# Minibinder variants against a GNAT family acetyltransferase

The target is a GNAT family acetyltransferase from the Sinorhizobium/Ensifer group.

Target sequence: MTISIRCSRPADFPRTLDIWRSAVVATHDFLSSEDFAAIEEMVATQYLPQAALWIAVDAADVALGFMGMSEARIDALFVHAEARGGGVGRVLVEHAATLHPVLTVDVNEQNRSGAGYYARLGFETTGRSPVDDDGRPYSLLHLRRT

Starting binder: LREEVRRAYPSERAFFRELARRFIPIVRRHGIDPQAFADWLTRAFPGVYPFRQLAKAMREVLAEE

Predicted structure:
Amino acid sequence: MTISIRCSRPADFPRTLDIWRSAVVATHDFLSSEDFAAIEEMVATQYLPQAALWIAVDAADVALGFMGMSEARIDALFVHAEARGGGVGRVLVEHAATLHPVLTVDVNEQNRSGAGYYARLGFETTGRSPVDDDGRPYSLLHLRRT
Amino acid sequence: LREEVRRAYPSERAFFRELARRFIPIVRRHGIDPQAFADWLTRAFPGVYPFRQLAKAMREVLAEE
């Protein structure tokens, strides 16, 4: 499958929301319908309209995933659930690498597949941060690619 | 964030605090405790930078109430 990268346009909004929705539904078994409705409203009305996104598209210009960045930090990366395993995330990260000689990203320590994915793309762990949860603390791994 | 959004706020923290002030009423309208939601958001999306910052800002704003 040929994957190309371009900047998002206003016309992409319905599809970027659909990508986000599909990815979250596929990976977050514990969402209540009210939790999902609240975060979806925030994403649809507050986050996506203000985001500058890189969009991964197929040969028919159908969006398969998107990535938000702040300078060299990858802020968010979402791949449509139906496009997972097709290299979309790799192409997005490689695009980011063409823009910045040093990249950073944070990943949940418990997300071993995500951490392994970034390791295969040349990221190394440079640190970790606990989260403010006394029970089972969630750790963030800080990853860097040079 | 788009350039005009970045220019509208003195800092990224100020942006996320304003976002939190708008989002807390939305969370309450859905019948959810905003503190519990911020903790859930941290757990559910820890690798998504804007959601992590939003959760942090929500906890800060709620502590000031």

All structures and binding outcomes here are in silico predictions from a model, not measurements.

## The binder's N-terminal end and middle helices

Round 1 makes the mutations L1M, V5A and A44I in the starting binder, the initial reference. Binder Leu1 grazes target Gln50 and Ala52, Val5 rests against target Gln50, and Ala44 has a backbone hydrogen bond with target His28. The variant underperforms in silico and is set aside. The model cannot place it reliably, so contacts do not explain the loss.

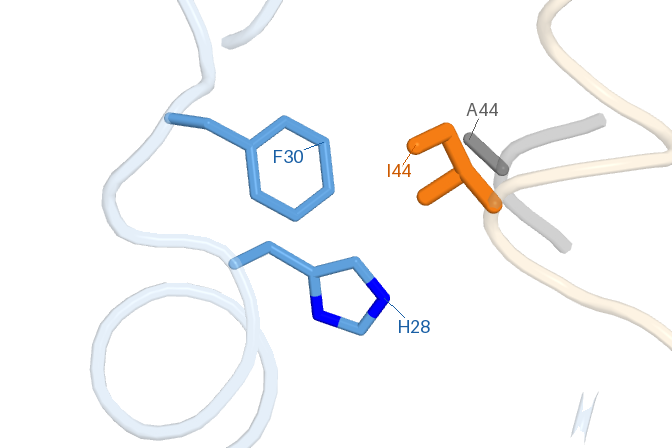
A44I near target His28 and Phe30, with the old side chain gray, the new one orange and target residues blue. These views use one predicted model apiece and draw its polar contacts as dashes; a bond that most other predictions lack is treated as absent in the text.

Round 2 tests V5L alone, enlarging the binder valine that lies against target Gln50. Predicted affinity decreases, and no dependable pose emerges. Alanine was part of a loss too, so this helix 1 site may prefer valine's size, though only leucine is tested by itself.

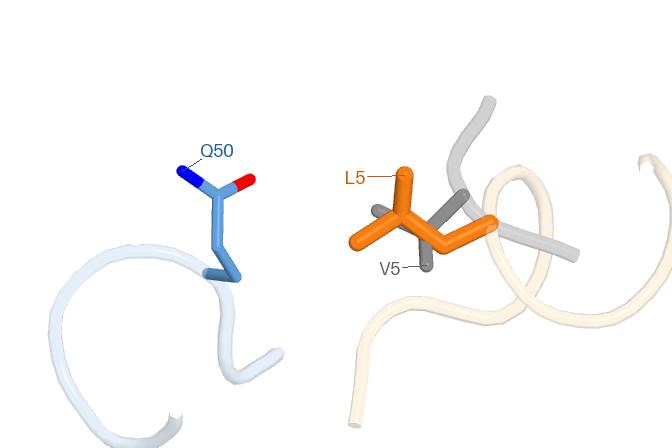
V5L beside target Gln50.

Round 3 combines R2I, H30K and F37N. Binder Arg2 hydrogen bonds to the target backbone at Pro49 and Gln50, His30 bonds to target Glu34 and Glu41, and Phe37 covers target Asp35, Ala38 and Ile39. By the model, this variant is less likely to bind. Its placement is uncertain; lost hydrogen bonds and lost nonpolar surface are both plausible causes.

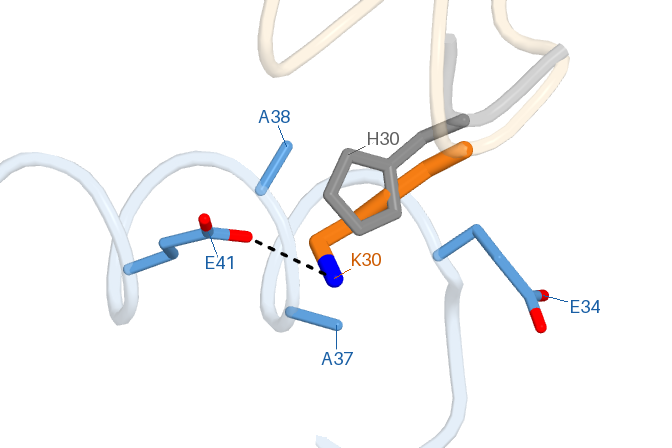
H30K with target Glu34, Ala37, Ala38 and Glu41.

In round 4, F15N and F45V replace two binder rings: Phe15, against target Gln50, and Phe45, against target Val24 and His28. The pair underperforms the reference in silico. There is no trustworthy pose to inspect, but either smaller side chain could leave a gap.

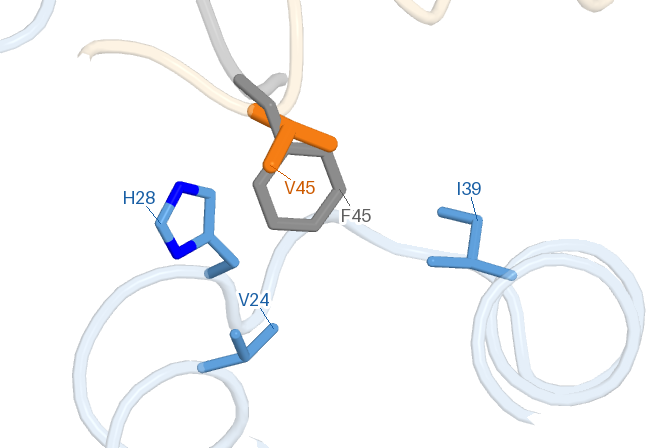
F45V among target Val24, His28 and Ile39.

Round 5 brings L1V, H30E and R43K. Binder Leu1 hardly reaches the target, His30 bonds to target Glu34 and Glu41, and Arg43 both bonds to and leans on target Tyr138. Predicted affinity decreases sharply. The new contacts cannot be assigned, though a glutamate facing two target glutamates suggests charge repulsion.

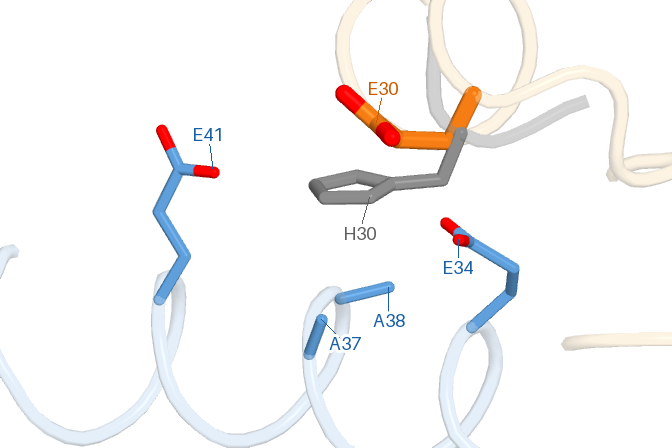
H30E, overlaid on the reference pose, with target Glu34, Ala37, Ala38 and Glu41.

## Around target Gln50, Ile39 and Tyr47

Round 6 pairs R2N with L19Q. Binder Arg2 holds the target backbone at Pro49 and Gln50, while Leu19, on helix 2, rests on target Gln46. The variant outperforms the starting binder in silico and becomes the reference. Asn2 keeps only the backbone bond with target Gln50, and Gln19 adds a hydrogen bond to the same residue. An amide may suit this polar patch better than leucine, although neither mutation is isolated.

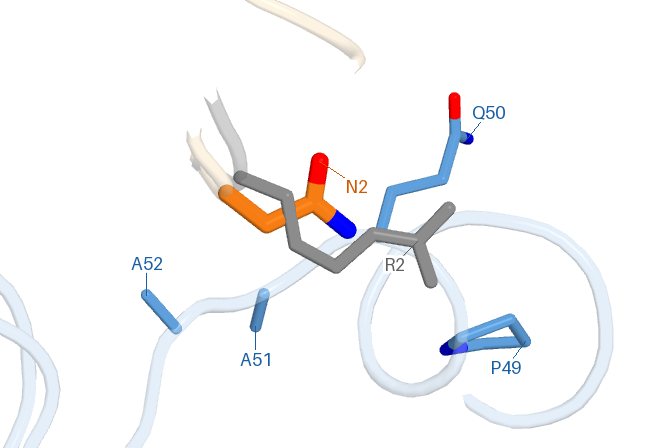
R2N beside target Pro49, Gln50, Ala51 and Ala52.

Round 7 makes one mutation, F37M, where the binder's helix 3 meets target Asp35, Ala38 and Ile39. Predicted affinity increases greatly, and the mutation is carried forward. Met37 still touches target Asp35 and Ile39. Elsewhere, binder Gln19 gains hydrogen bonds to target Gln46, and binder Phe45 reaches target Ile39. A slim, flexible side chain probably lets the helices settle against the target in a way the rigid ring does not.

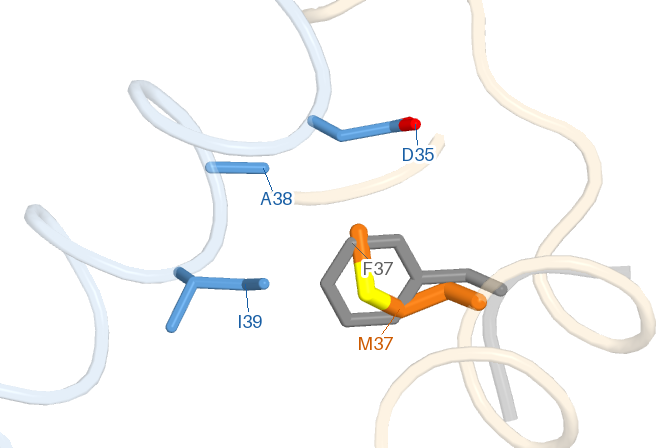
F37M with target Asp35, Ala38 and Ile39.

Round 8 tries P50L near the start of binder helix 4, where the proline sits against target Tyr47 and Asp75. The model rates it less likely to bind. Leu50 keeps only the Tyr47 contact, and binder Phe51 loses its own contact with that tyrosine, while a salt bridge forms between binder Glu12 and target Arg73. Proline's compact ring may help seat this end of the helix.

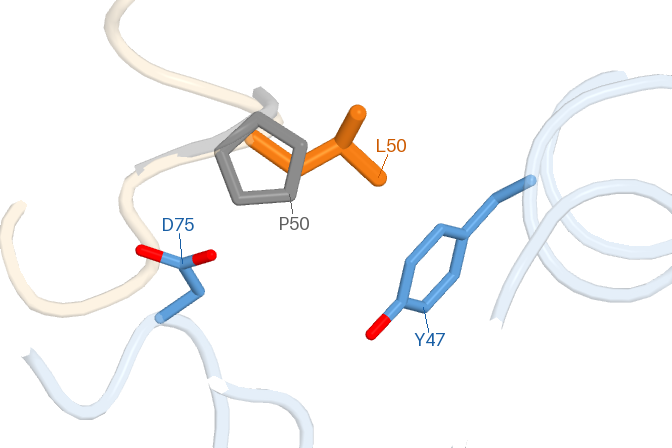
P50L against target Tyr47 and Asp75.

## The target stretch from Glu34 to Ala52

Round 9 introduces N2Y, V5N and L41Y. Binder Asn2 shares a backbone bond with target Gln50, Val5 lies against that glutamine, and Leu41 touches target Ile39. In silico, the variant underperforms by a wide margin. Tyr2 spreads over target Tyr47, Gln50 and Ala51, Asn5 bonds to target Gln50, and Tyr41 adds target Met42. However, binder Phe15 leaves target Gln50, and binder Gln19 loses its bonds to target Gln46. The added contacts seem to come at the expense of helix 2's fit.

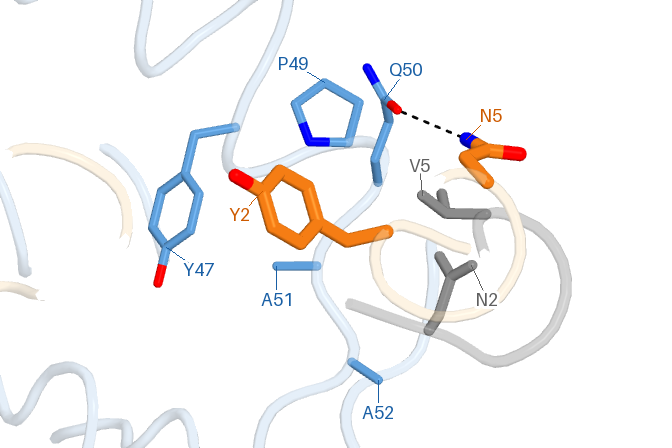
N2Y and V5N with target Tyr47 and Pro49 through Ala52.

Round 10 applies N2W and F23Y to the binder asparagine bonded to target Gln50 and the phenylalanine lying on target Ala38 and Met42. A large decrease in predicted affinity follows, with no reliable pose. The tryptophan may be too bulky, or the tyrosine hydroxyl may be poorly accommodated on a nonpolar patch.

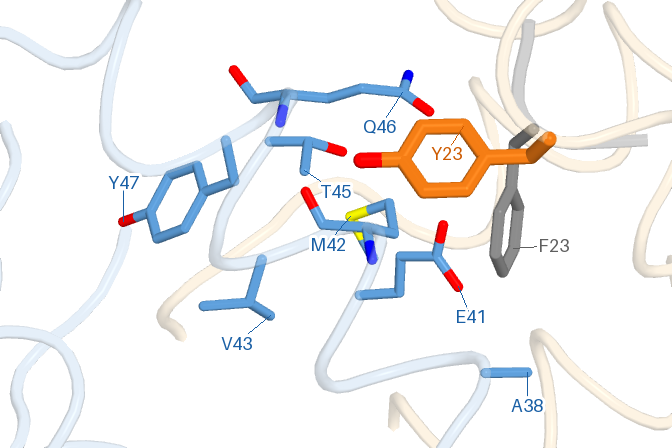
F23Y, overlaid on the reference pose, near target residues including Ala38, Met42 and Gln46.

Round 11 combines N2R, F15Y and I32L. Binder Asn2 and Phe15 both contact target Gln50, and Ile32, in a loop, touches target Glu34 and Asp35. This variant is more likely to bind, by the model, and takes over as the reference. The restored Arg2 regains its bond to the backbone of target Pro49 and lies on target Gln50 and Ala52. Tyr15 keeps its ring against target Gln50 while adding a hydrogen bond. Binder Leu32 and Met37 both lose touch with target Asp35. The extra polar bonds plausibly help, but the three mutations cannot be separated.

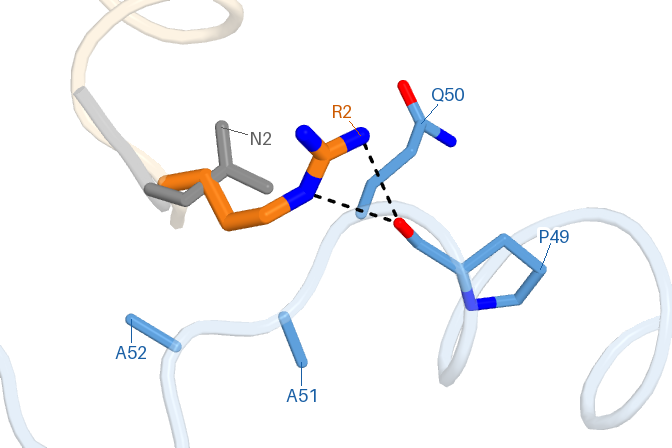
N2R beside target Pro49, Gln50, Ala51 and Ala52.

Round 12 tests F23I, Q35I and L41S. Binder Phe23 covers target Ala38 and Met42, Gln35 just brushes target Arg136, and Leu41 meets target Ile39. The variant strongly underperforms in silico and cannot be positioned with confidence. Shrinking two side chains on the same hydrophobic face is a likely cause.

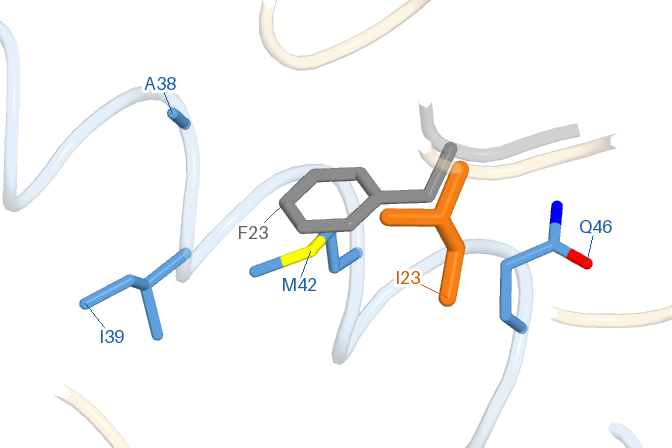
F23I with target Ala38, Ile39, Met42 and Gln46.

In round 13, Q19R replaces the binder glutamine that hydrogen bonds to target Gln46 and Gln50. Predicted affinity decreases. Arg19 bonds to and rests on target Gln46 but has no bond to Gln50, and binder Tyr15 loses its bond there too. Glutamine appears to have the length and chemistry to bridge both target residues, which neither leucine nor arginine does in these models.

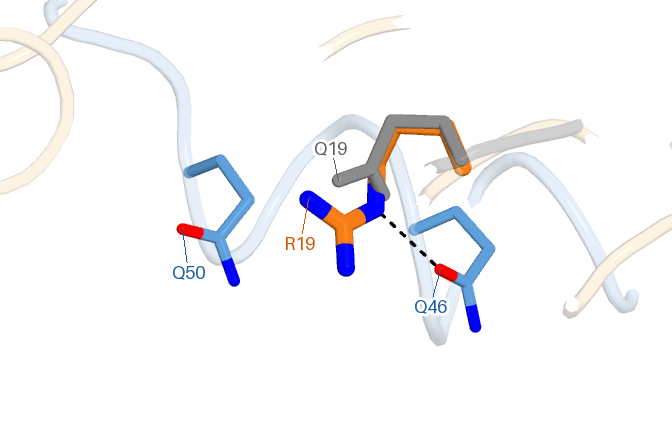
Q19R with target Gln46 and Gln50.

## Binder helix 4 and the loop leading into it

Round 14 makes R29L, R52H and L54Y. Binder Arg29 and Arg52 form salt bridges with target Glu41 and Asp106, respectively, and Leu54 touches target Met42. The model finds this variant far less likely to bind. Leu29 has no lasting target contact, His52 bonds to target Tyr138, and Tyr54 bonds to target Gln46, which loses its bonds with binder Gln19. The new hydrogen bonds probably cannot make up for those and for two missing salt bridges.

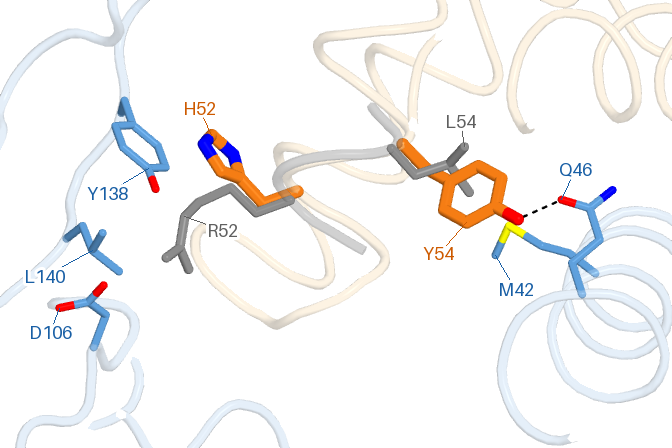
R52H and L54Y with target Met42, Gln46, Asp106, Tyr138 and Leu140.

Round 15 applies P50L to the current reference, where binder Pro50 still contacts target Tyr47 and Asp75. Once again it underperforms in silico. As in round 8, Leu50 misses target Asp75 and binder Phe51 comes off target Tyr47. The same pattern in two backgrounds strengthens the inference that proline helps position its neighbor.

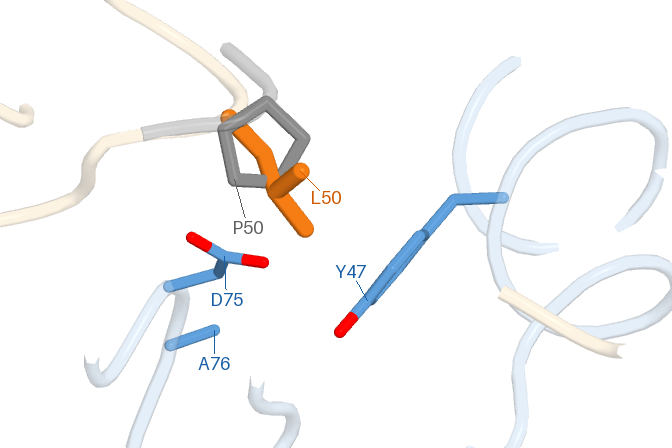
P50L with target Tyr47, Asp75 and Ala76.

Round 16 brings L1M, Q35R and P46G. Binder Leu1 rests on target Gln50, Gln35 skims target Arg136, and the loop residue Pro46 lies against target Asn108 and Asn111. Predicted affinity increases, and all three mutations are kept. Met1 makes only glancing contact and Arg35 none that persists, whereas binder Gly46 and Gly47 each form a backbone hydrogen bond with target Asn108. Glycine supplies a backbone NH and flexibility that proline lacks, which may let the loop adapt, though P46G is not tested alone.

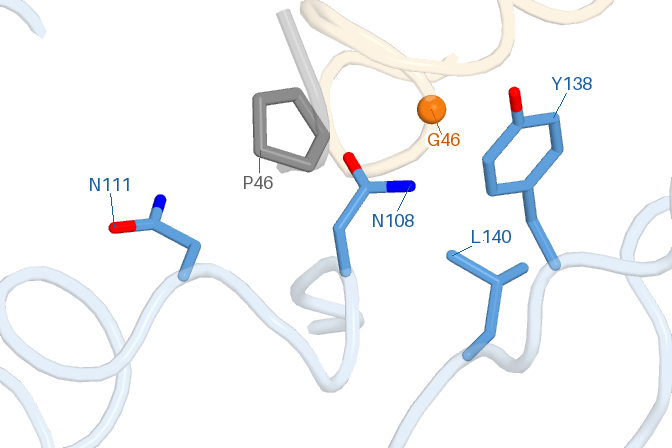
P46G with target Asn108, Asn111, Tyr138 and Leu140.

## The whole interface

The round 16 variant is the best of the series and far outperforms the starting binder in silico. It carries L1M, F15Y, L19Q, I32L, Q35R, F37M and P46G, and its interface is modelled with confidence.

Final binder: MREEVRRAYPSERAYFREQARRFIPIVRRHGLDPRAMADWLTRAFGGVYPFRQLAKAMREVLAEE

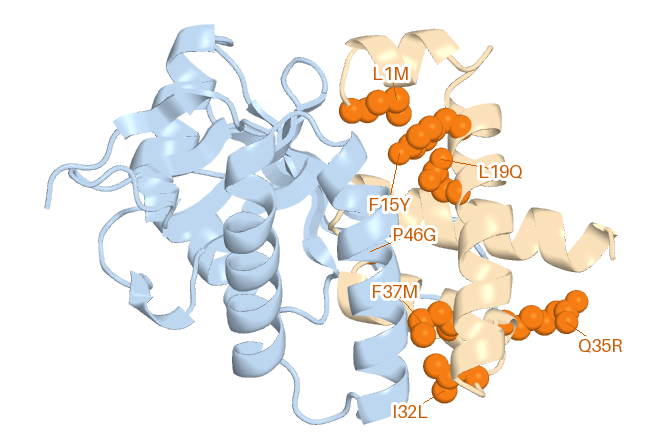
The final complex, with the target pale blue, the binder pale orange and side chains that differ from the start as orange spheres.

The predictions favor a hydrophobic center of well-fitted side chains. Binder Phe23, Met37, Leu41, Phe51 and Leu54 together cover target Ala38, Ile39, Met42 and Val43. Methionine in place of phenylalanine at binder position 37 is the clearest single gain, while Val5 and Pro50 are each favored over leucine.

Around that center, the model prefers matched polar groups. Binder Gln19 bridges target Gln46 and Gln50, with binder Tyr15 and Arg2 adding hydrogen bonds nearby. The binder's glycines at 46 and 47 offer their backbone to target Asn108, and its arginines at 29, 52 and 59 pair with target Glu41, Asp106 and Asp134.

The predictions argue against leucine at binder positions 5 and 50, and against arginine at 19. On the weaker evidence of combined mutations, they also disfavor an acid at 30, smaller or hydroxyl-bearing residues at 23 and 41, and giving up the salt bridges at 29 and 52, even in exchange for new contacts.